# Substitutions in an antibody Fv directed at a DUF1659 protein

The target was a DUF1659 domain-containing protein from a Syntrophomonadaceae bacterium, and the sequence used may be one domain of it. The site comprised an acidic loop with its flanking strands, and a neighboring stretch running from a helix through a glutamine-containing loop into a strand.

Target sequence: MAVLETPLGSTLRITLETDFDDDGKPILKNRNFRNVKPNAANQDVFDIANLLVSLQQHTLNAVLRIDEVHLGEE

Starting Fv: VH: QVQLVQSGAEVKKPGSSVKVSCKASGYTFEYYKINWVRQAPGQGLEWMGWINPGSGFRYYNPKFKGRVTITADKSTSTAYMELSSLRSEDTAVYYCARGRGRRSSGYWGQGTTVTVSS VL: DIVMTQSPDSLAVSLGERATINCRSSQSFDSEGRSNSLEWYQQKPGQPPKLLIYKASKRASGVPDRFSGSGSGTDFTLTISSLQAEDVAVYYCFHFANNQRTFGGGTKVEIK

Predicted starting complex, target first:
Amino acid sequence: MAVLETPLGSTLRITLETDFDDDGKPILKNRNFRNVKPNAANQDVFDIANLLVSLQQHTLNAVLRIDEVHLGEE
Amino acid sequence: QVQLVQSGAEVKKPGSSVKVSCKASGYTFEYYKINWVRQAPGQGLEWMGWINPGSGFRYYNPKFKGRVTITADKSTSTAYMELSSLRSEDTAVYYCARGRGRRSSGYWGQGTTVTVSS
Amino acid sequence: DIVMTQSPDSLAVSLGERATINCRSSQSFDSEGRSNSLEWYQQKPGQPPKLLIYKASKRASGVPDRFSGSGSGTDFTLTISSLQAEDVAVYYCFHFANNQRTFGGGTKVEIK
């Protein structure tokens, strides 16, 4: 019995530093960009993230790619 | 007590590389970016880049792209800056720094003098 | 790229007199003209820089009242209302936006 993976989609999450607390720890805000093609290369997704960061004032904290898959039996 | 302690002075020949360390203590290393800033003799401050030790993300001043590598080791709470293909113009004091908060000033290492000469 | 232009390059001021240092950025990302990312640093010989002003106008902890910052958008000013002997230093403006960080060229302040 083989398990099949059916990609459902990917989300690019950019975490931005919008301010700092009293000690200088960044205050974070997530921006999610849905409908990333499941077969998109990670380097291309990362390049898009950096472009998006360059179009606004906040500093990049993190970039995540979140993939969803449906698991089933063939 | 937040503290940044840098490695000692270095004398290098043109074309070689230098790697400066910055050991952090007194805070959670992965929560705060480390910036690298240099200052040539009699010159102003020049930002080189930063690293986010938590995410591993780094950003470099385009002036140094291709020659600078900034890294961090979370297990030792130490950041590193490596500058390759050294020239005499790279003679400077190199600082690591953690940025300010709303109620705290920023924190700077003591500086590391790098001299590039034949 | 953001460019920070400081003026003057050097400044000689009599003790007790006002010193004024200007900083201009090539652009601003703050739509309200507020510069939450503009800072001023003081550097004395042989020492790392010390934060004086953050968010354009807020004094850092332990900074004397004679230091003040003002300005918005692209034009910013550091003022030392009554220069003291210990204020002889080089002063830098600093700006950060997105991933970039930029120092101004510095202004050397001396006693006349």
């Amino acid at each position: 019995m083989a398990v099949l993976e059916t990609p459902l989609g990917s989300t690019l999450r950019i975490t931005l530093e919008t301010d700092f607390d009293d000690d200088g720890k960044p205050i974070l805000k997530n921006r999610n960009f849905r409908n990333v093609k499941p077969n998109a290369a990670n380097q291309d997704v990362f390049d898009i993230a950096n472009l998006l960061v360059s179009l606004q004032q906040h500093t990049l904290n993190a970039v995540l790619r979140i993939d969803e898959v449906h698991l089933g039996e063939e | 007590q937040v503290q940044l302690v840098q490695s000692g002075a270095e004398v290098k020949k043109p074309g070689s590389s230098v790697k400066v360390s910055c050991k952090a203590s007194g805070y959670t290393f992965e929560y705060y970016k480390i910036n690298w800033v240099r200052q040539a003799p009699g010159q102003g401050l020049e930002w080189m880049g930063w690293i986010n030790p938590g995410s591993g993300f780094r950003y470099y001043n385009p002036k140094f792209k291709g020659r600078v590598t900034i890294t961090a080791d979370k297990s030792t709470s130490t950041a590193y800056m490596e500058l390759s293909s050294l020239r005499s113009e790279d003679t400077a004091v190199y600082y690591c720094a953690r940025g300010r908060g709303r109620r705290s000033s920023g924190y700077w290492g003591q500086g590391t003098t790098v001299t590039v000469s034949s | 790229d953001i460019v920070m232009t400081q003026s003057p390059d050097s400044l000689a001021v009599s003790l007790g007199e006002r010193a004024t240092i200007n900083c201009r950025s090539s652009q601003s990302f703050d739509s309200e003209g507020r510069s939450n990312s503009l800072e001023w640093y003081q550097q004395k010989p042989g020492q790392p820089p010390k934060l004086l002003i953050y968010k354009a106008s807020k004094r850092a902890s332990g900074v004397p009242d004679r230091f003040s910052g003002s300005g918005s958008g692209t034009d910013f000013t550091l003022t030392i209302s009554s220069l003291q002997a210990e204020d002889v230093a080089v002063y830098y403006c600093f700006h950060f936006a997105n991933n970039q960080r930029t120092f101004g060229g510095g202004t050397k302040v001396e006693i006349k």

All structures and binding changes described here were predicted by computation, not observed in experiments. Residues are numbered sequentially along each chain. Binder residues are labeled HC (heavy chain) or LC (light chain); unlabeled residues belong to the target.

In the starting model, HC CDR3 lay along the acidic segment from Asp19 to Asp23, and HC CDR1 rested on Gly24 and Lys25. HC CDR2 and LC CDR3 shared the stretch around Thr59.

## HC Tyr31Asp + HC Phe57Met

The complex bearing HC Tyr31Asp + HC Phe57Met was predicted to be tighter than the starting one. In CDR1, HC Asp31 kept the tyrosine's packing on Lys25 and added a salt bridge. In CDR2, flexible HC Met57 covered the same hydrophobic pair, Phe46 and Leu60, as the phenylalanine. HC Ser104 lost its hydrogen bonds to Asp22 and Asp23. The new charge pair plausibly helped, though neither substitution was tested alone. This mutant became the best design so far.

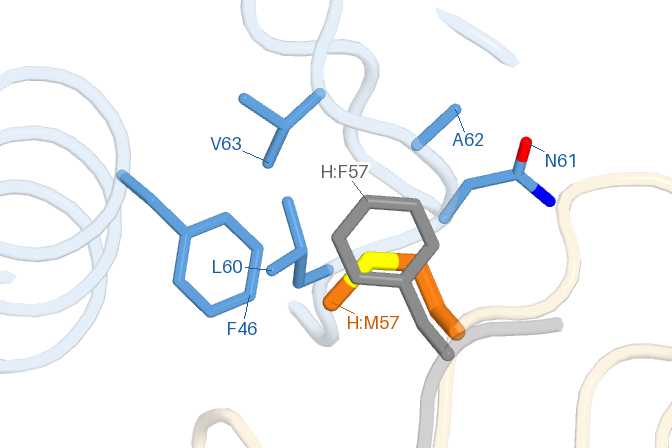
HC Phe57Met beside target Phe46 and Leu60, with the old side chain gray, the new one orange and target residues blue. Dashes in these pictures mark polar contacts in a single prediction; the discussion ignores those that don't recur across predictions.

## HC Trp50Arg + HC Arg102Met + LC Lys55Thr

Carrying HC Trp50Arg + HC Arg102Met + LC Lys55Thr, the modeled complex appeared far less stable than the best design so far. Previously, HC Trp50 had packed on Thr59, HC Arg102 had lain against Asp22, and LC Lys55 had paired with Asp19. The mutant could not be placed reliably, so its contacts were unknown. Removing two positive charges near the acidic segment may have contributed.

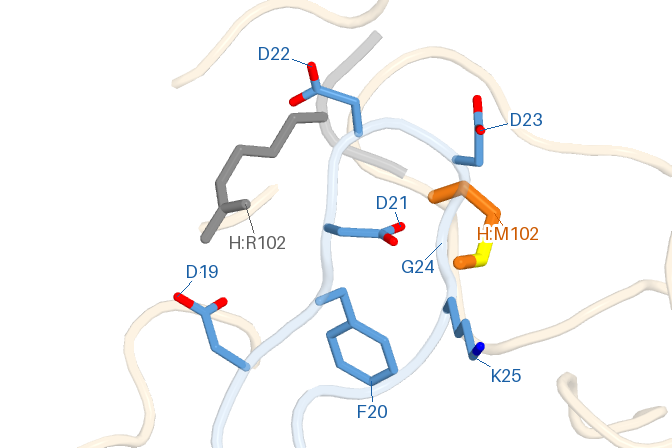
HC Arg102Met, laid onto the earlier design's pose, near target Asp19 to Lys25.

## HC Trp50Tyr + HC Arg102Ile + LC Asn99Asp

The predicted affinity conferred by HC Trp50Tyr + HC Arg102Ile + LC Asn99Asp trailed far behind that of the best design so far. The smaller ring of HC Tyr50 only grazed Thr59. HC Ile102 packed on Asp22 and Asp23 but lost the backbone hydrogen bond to Asp22. In CDR3, LC Asp99 lost the bond to the Leu60 backbone, perhaps because a carboxylate cannot donate hydrogen bonds as an amide does.

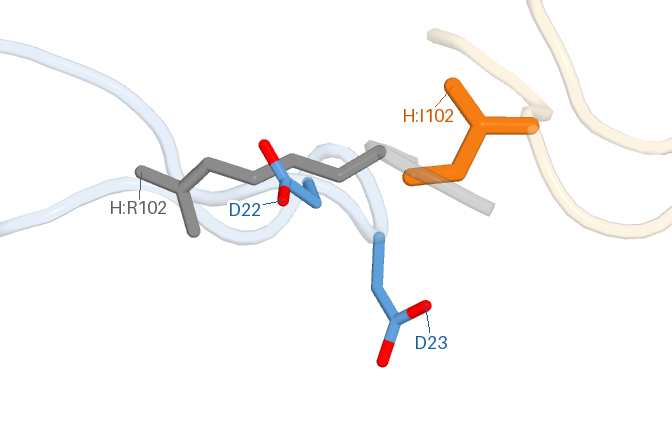
HC Arg102Ile near target Asp22 and Asp23, with the old binder laid onto the new pose.

## HC Arg102Gln + HC Ser104Tyr + LC Asn99Tyr

Computationally, the binder carrying HC Arg102Gln + HC Ser104Tyr + LC Asn99Tyr bound very unfavorably compared with the best design so far. No trustworthy pose emerged. Bulky rings had replaced HC Ser104, which brushed the acidic loop, and LC Asn99, which bonded to Leu60. Crowding was possible, but could not be separated from the effect of replacing the arginine.

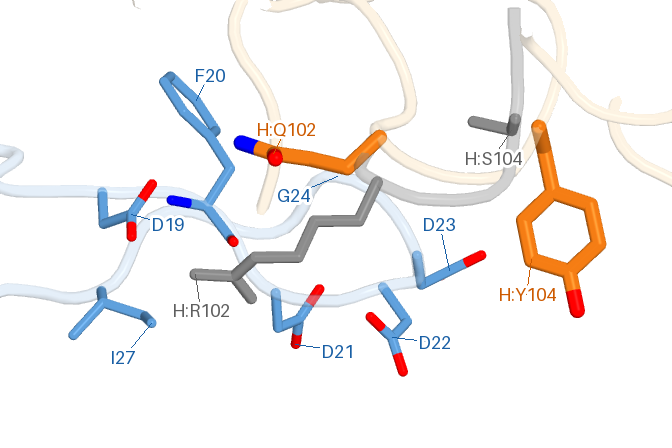
HC Arg102Gln and HC Ser104Tyr near target Asp19 to Gly24.

## LC Asp30Leu + LC Gly33Ser

With LC Asp30Leu + LC Gly33Ser, the modeled complex seemed about as tightly bound as the best design so far. In CDR1, LC Leu30 lost the aspartate's faint contact with Gln57, while LC Ser33 packed on Gln57 where glycine had made no steady contact. These small changes may have offset each other, and the mutant was not adopted.

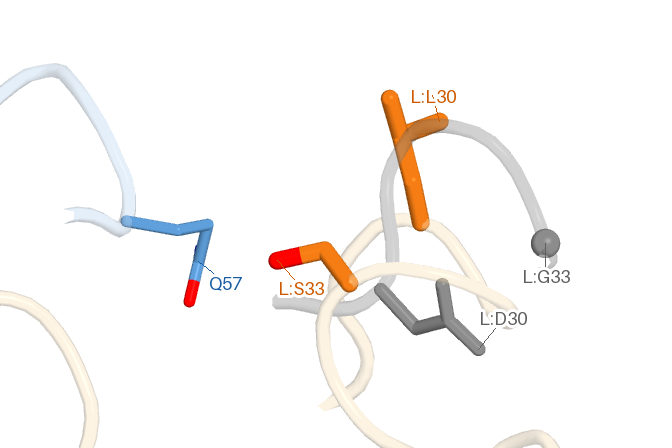
LC Gly33Ser and LC Asp30Leu near target Gln57, with the old binder laid onto the new pose.

## HC Tyr32Phe + HC Arg103Leu + LC Asp30Thr

The complex bearing HC Tyr32Phe + HC Arg103Leu + LC Asp30Thr was predicted to be much looser than with the best design so far. None of the new residues held a steady contact. HC Tyr32 had packed on Gly24 and Lys25, and HC Arg103 had formed salt bridges with Asp22 and Asp23. The HC Asp31 bridge to Lys25 also disappeared. Placing leucine where a cation had met two carboxylates was a plausible cause.

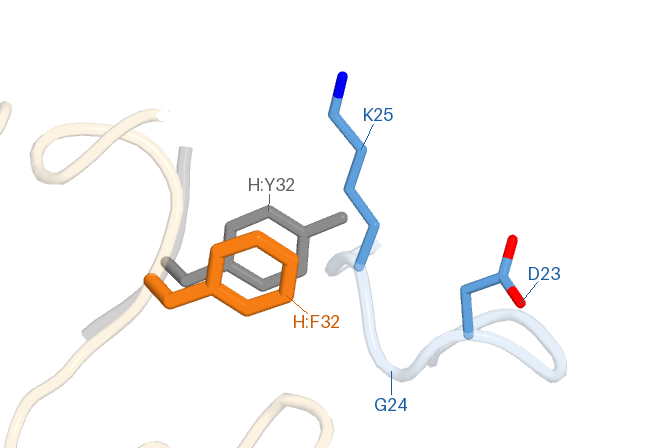
HC Tyr32Phe near target Asp23, Gly24 and Lys25.

## HC Tyr32Phe + HC Ser55Glu + HC Gly101Asp

Carrying HC Tyr32Phe + HC Ser55Glu + HC Gly101Asp, the modeled complex appeared about as stable as the best design so far, which was retained. Here HC Phe32 kept the packing on Lys25, suggesting that the hydroxyl was dispensable. HC Glu55 traded a hydrogen bond to the Asn61 backbone for packing. HC Asp101 packed on Asp23, and nearby HC Arg102 gained a salt bridge to that residue, perhaps compensating for lost backbone bonds along the loop.

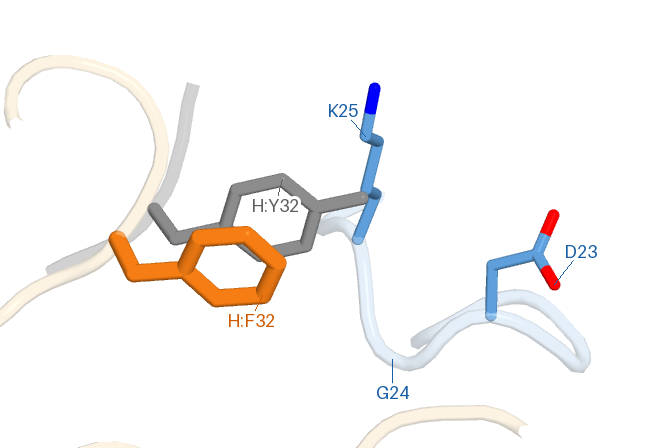
HC Tyr32Phe beside target Gly24 and Lys25.

## HC Arg102Gly + LC Ser35His + LC Asn98Thr

The predicted affinity conferred by HC Arg102Gly + LC Ser35His + LC Asn98Thr roughly equaled that of the best design so far, which again stood. HC Gly102 only skimmed the acidic loop, but HC Ser104 regained a backbone bond to Asp22. LC Thr98 kept the bonds to Gln57 and Thr59, exchanging packing on Val53 for a bond to the Gln56 backbone. LC position 35 made no steady contact either way. HC Arg102 thus seemed replaceable in this setting.

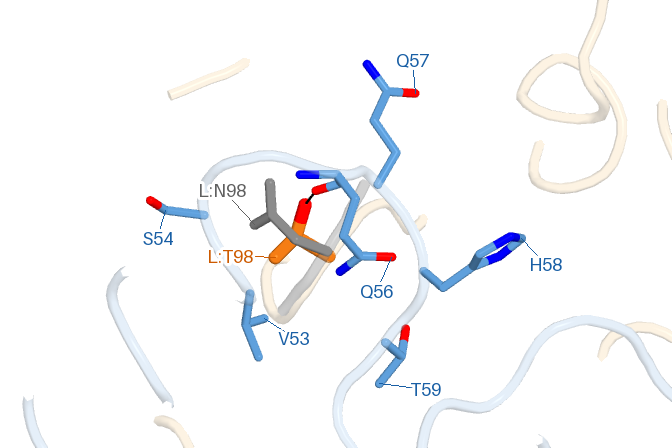
LC Asn98Thr near target Val53, Gln56, Gln57 and Thr59.

## HC Arg100Met + HC Ser104Ala

Computationally, the binder carrying HC Arg100Met + HC Ser104Ala bound unfavorably compared with the best design so far. Both original residues had touched the target only lightly; HC Met100 made no steady contact, and HC Ala104 grazed Gly24. Between them, HC Arg102 and HC Arg103 lost their backbone bonds to Asp22, suggesting an indirect effect on how CDR3 sat.

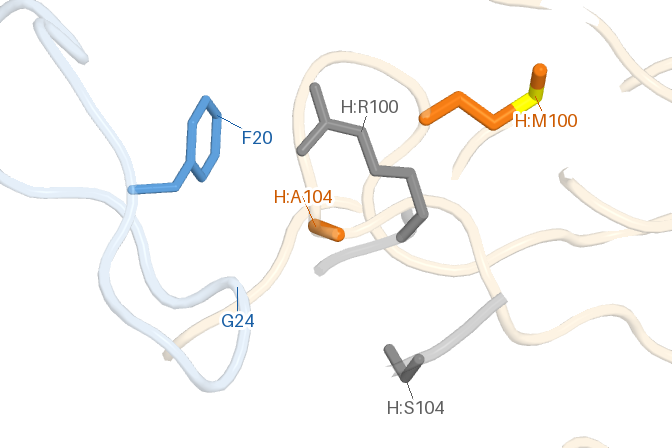
HC Ser104Ala and HC Arg100Met near target Phe20 and Gly24, with the old binder laid onto the new pose.

## HC Arg102Ile + LC Ser31Thr + LC Asn99Glu

With HC Arg102Ile + LC Ser31Thr + LC Asn99Glu, the complex seemed far more loosely bound in the prediction, and its pose was uncertain. The original residues had contacted Asp22, Gln57 (faintly) and Leu60, respectively. As before, LC Asn99 had changed together with HC Arg102, so their effects could not be disentangled.

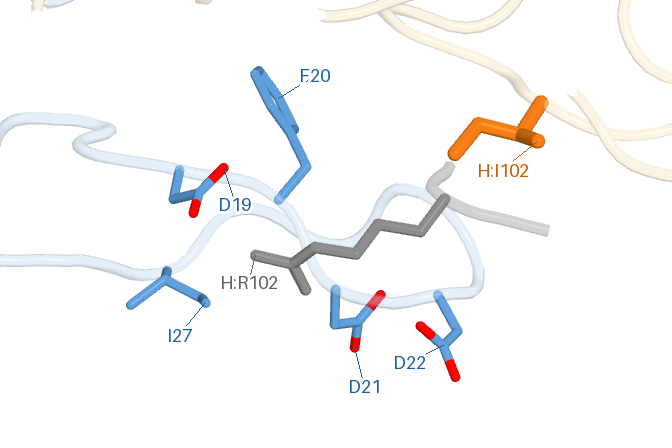
HC Arg102Ile, laid onto the earlier design's pose, near target Asp19 to Asp22.

## HC Asp31Met + LC Phe29Glu + LC Asn98Asp

The complex bearing HC Asp31Met + LC Phe29Glu + LC Asn98Asp was predicted to be much looser than with the best design so far. HC Met31 packed on Lys25 but could not form the salt bridge. LC Glu29 lost a light contact with Gln57, and LC Asp98 kept its backbone bonds but left Val53. Losing a charge pair while adding two unpaired carboxylates may have been costly.

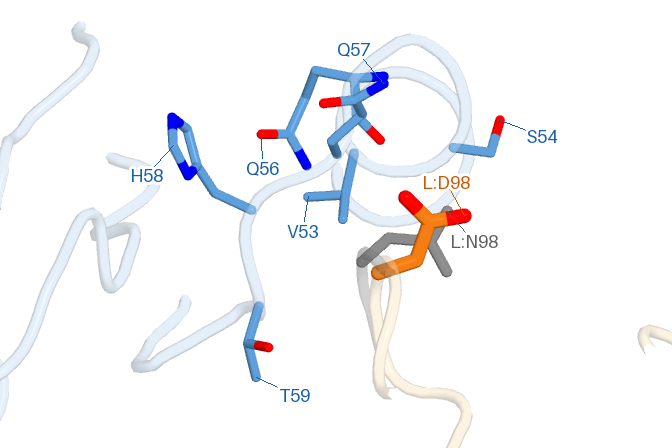
LC Asn98Asp near target Val53, Gln57 and Thr59.

## LC Asp30Leu + LC Gly33Ser + LC Ala97Leu

Carrying LC Asp30Leu + LC Gly33Ser + LC Ala97Leu, the modeled complex appeared more stable than the best design so far, and the mutant took its place. In CDR3, LC Leu97 packed on Gln57, which alanine had scarcely reached. LC Ser33 now both packed on and hydrogen-bonded to Gln57, while LC Leu30 made no steady contact. Because the two CDR1 substitutions had been neutral as a pair, the gain pointed to LC Ala97Leu, at least in their company.

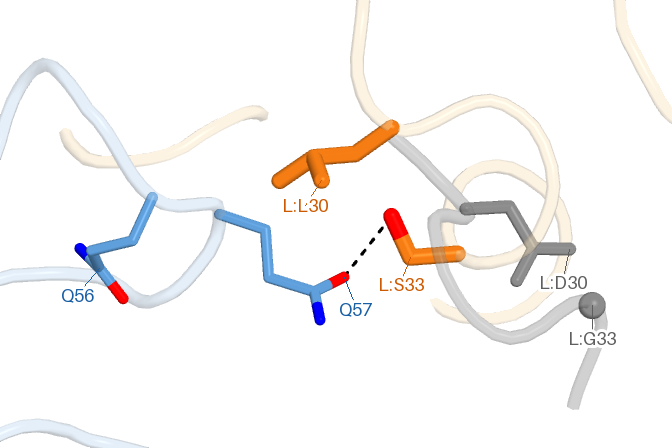
LC Gly33Ser and LC Asp30Leu near target Gln56 and Gln57, with the old binder laid onto the new pose.

## LC Phe29Leu + LC Asn98Thr

The predicted affinity conferred by LC Phe29Leu + LC Asn98Thr trailed that of the best design so far. LC position 29 had no steady contact before or after. LC Thr98 packed on Gln57 but lost the backbone bond to it, and LC Ser33 also lost its bond to Gln57. Farther away, HC Arg102 lost bonds to Asp19 and Phe20, suggesting a wider shift.

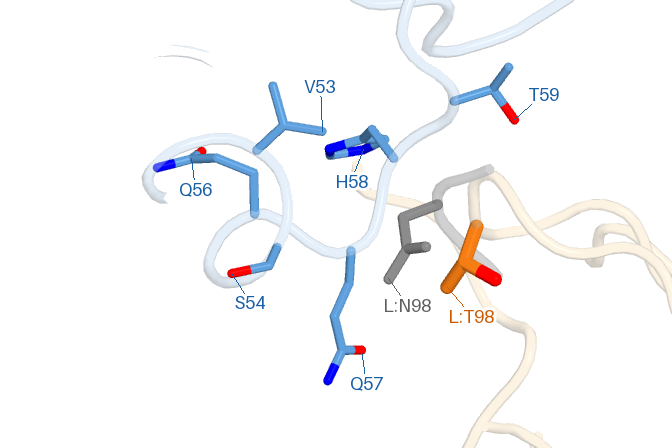
LC Asn98Thr near target Gln57 and Thr59.

## HC Lys33Arg + LC Asn98Tyr

Computationally, the binder carrying HC Lys33Arg + LC Asn98Tyr bound unfavorably compared with the best design so far. In CDR1, HC Arg33 preserved the salt bridge to Glu17 but lost the lysine's bond to the Leu60 backbone. LC Tyr98 kept its backbone bonds and added packing on Val53. These modest changes did not clearly explain the result.

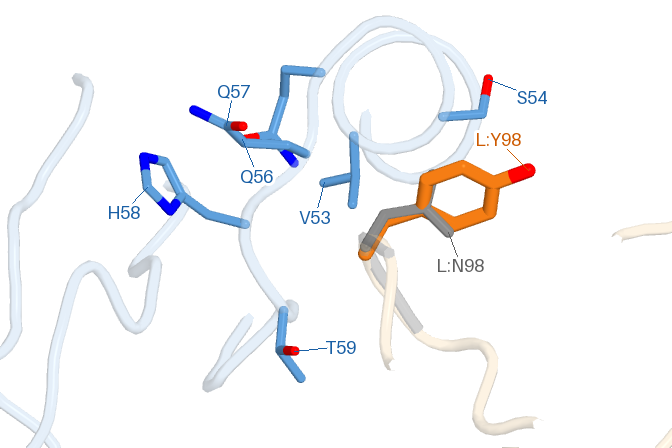
LC Asn98Tyr near target Val53, Gln57 and Thr59.

## HC Ser104Asn + LC Ser31Ala + LC Phe96Trp

With HC Ser104Asn + LC Ser31Ala + LC Phe96Trp, the modeled complex seemed more tightly bound, and this mutant became the best design so far. The longer HC Asn104 hydrogen-bonded to the Asp23 backbone, which serine had only brushed. In CDR3, the larger ring of LC Trp96 turned a marginal contact with Phe20 into packing. LC position 31 remained without steady contact. Either new interaction could have contributed.

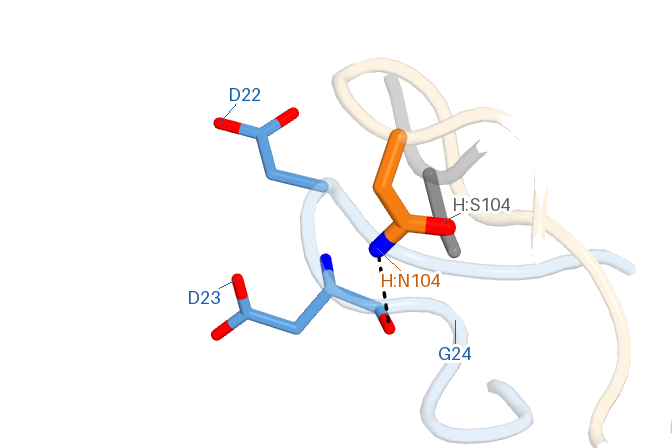
HC Ser104Asn near target Asp22, Asp23 and Gly24.

## HC Ser55Met + HC Gly101Ser

The complex bearing HC Ser55Met + HC Gly101Ser was predicted to be looser than with the best design so far. HC Met55 still packed on Ala62 but lost the bond to Asn61, a loss tolerated earlier with glutamate. HC Ser101, like glycine, only grazed the acidic loop, yet HC Arg102 and HC Asn104 lost bonds to the Asp21 and Asp23 backbones. Disturbance of CDR3 may therefore have mattered.

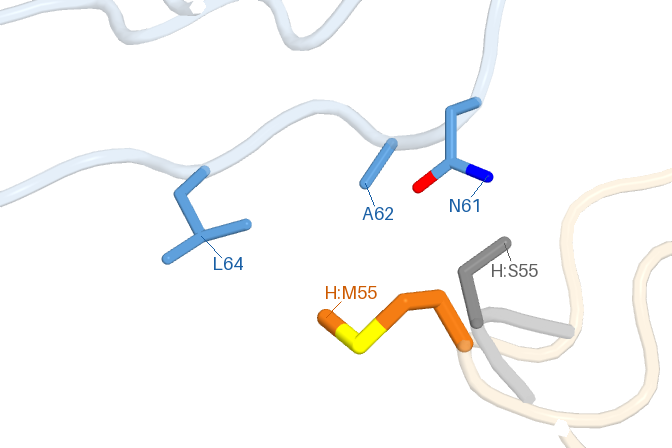
HC Ser55Met near target Asn61 and Ala62.

## HC Arg102Leu + LC Phe29Thr

Carrying HC Arg102Leu + LC Phe29Thr, the modeled complex appeared less stable than the best design so far. HC Leu102 preserved the backbone bonds to Asp21 and Asp22 but lost the salt bridge to Asp22 and the bond to Phe20. The smaller LC Thr29 lost the phenylalanine's packing on Leu55. Either loss could have been responsible.

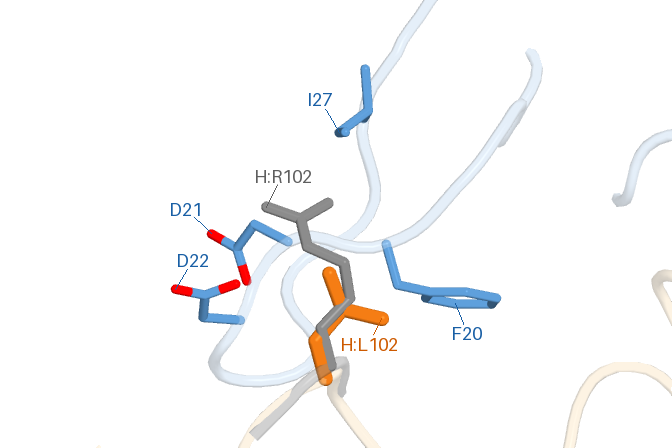
HC Arg102Leu near target Phe20, Asp21 and Asp22.

## HC Lys33Gln + HC Met57Phe + LC Asn98Thr

The predicted affinity conferred by HC Lys33Gln + HC Met57Phe + LC Asn98Thr fell far below that of the best design so far. Neutral HC Gln33 lost the salt bridge to Glu17, and the LC Lys55 bridge to Asp19 also vanished. HC Phe57 packed on Phe46 and Leu60 as methionine had. LC Thr98 kept its backbone bonds but lost Val53 and Gln56. The missing charge pairs were a plausible cause, though not an isolated one.

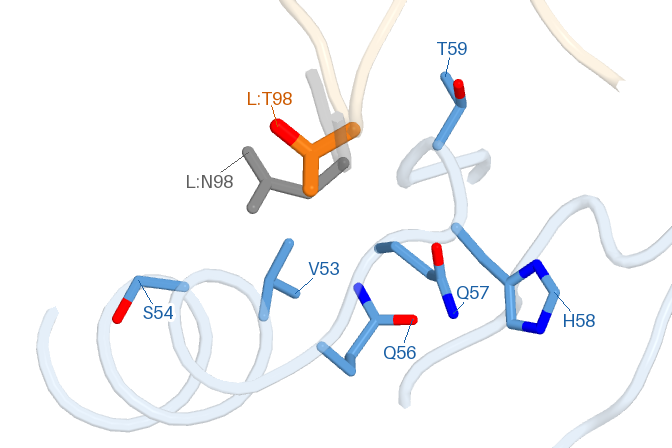
LC Asn98Thr near target Val53, Gln56, Gln57 and Thr59.

## The resulting design

The best design overall carried HC Tyr31Asp + HC Phe57Met + HC Ser104Asn and LC Asp30Leu + LC Ser31Ala + LC Gly33Ser + LC Phe96Trp + LC Ala97Leu. It was predicted to bind far better than the starting Fv, with a confidently modeled interface.

Final Fv: VH: QVQLVQSGAEVKKPGSSVKVSCKASGYTFEDYKINWVRQAPGQGLEWMGWINPGSGMRYYNPKFKGRVTITADKSTSTAYMELSSLRSEDTAVYYCARGRGRRNSGYWGQGTTVTVSS VL: DIVMTQSPDSLAVSLGERATINCRSSQSFLAESRSNSLEWYQQKPGQPPKLLIYKASKRASGVPDRFSGSGSGTDFTLTISSLQAEDVAVYYCFHWLNNQRTFGGGTKVEIK

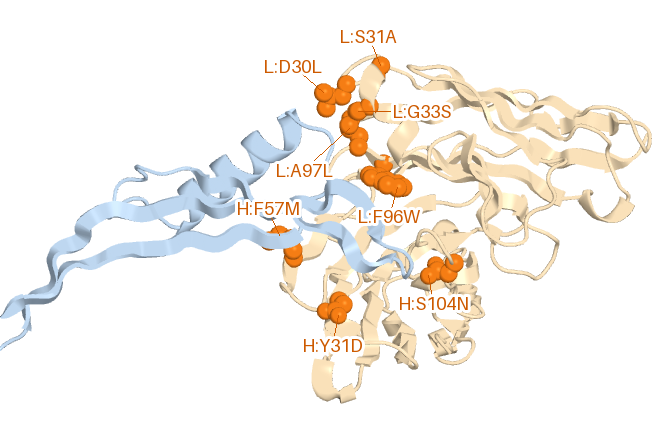
The whole final complex, with the target pale blue, the binder pale orange and side chains that differ from the start as orange spheres.

## What this target wants from a binder

The predictions favored complementary charges: HC Lys33 against Glu17, LC Lys55 against Asp19, HC Arg102 and HC Arg103 against the acidic loop, and HC Asp31 against Lys25. They also favored hydrogen bonds to the target backbone, from HC Arg98 and HC Asn104 to Asp23, HC Asn52 and HC Ser55 to Asn61, LC Asn98 to the stretch from Gln56 to Thr59, and LC Asn99 to Leu60.

The preferred packing came from large hydrophobic side chains: LC Trp96 on Phe20, HC Trp50 on Thr59, HC Met57 on Phe46 and Leu60, and LC Phe29 on Leu55. Gln57 was best covered by LC Leu97, together with LC Leu30 and LC Ser33.

The predictions disfavored mutants that removed the charge at HC positions 31, 33 or 103, or replaced HC Trp50, LC Phe29 or LC Asn99. Replacing HC Arg102 or LC Asn98 was tolerated only in the mutant that paired glycine and threonine at those positions. Because substitutions were always made in groups, these preferences remain inferences about the individual residues.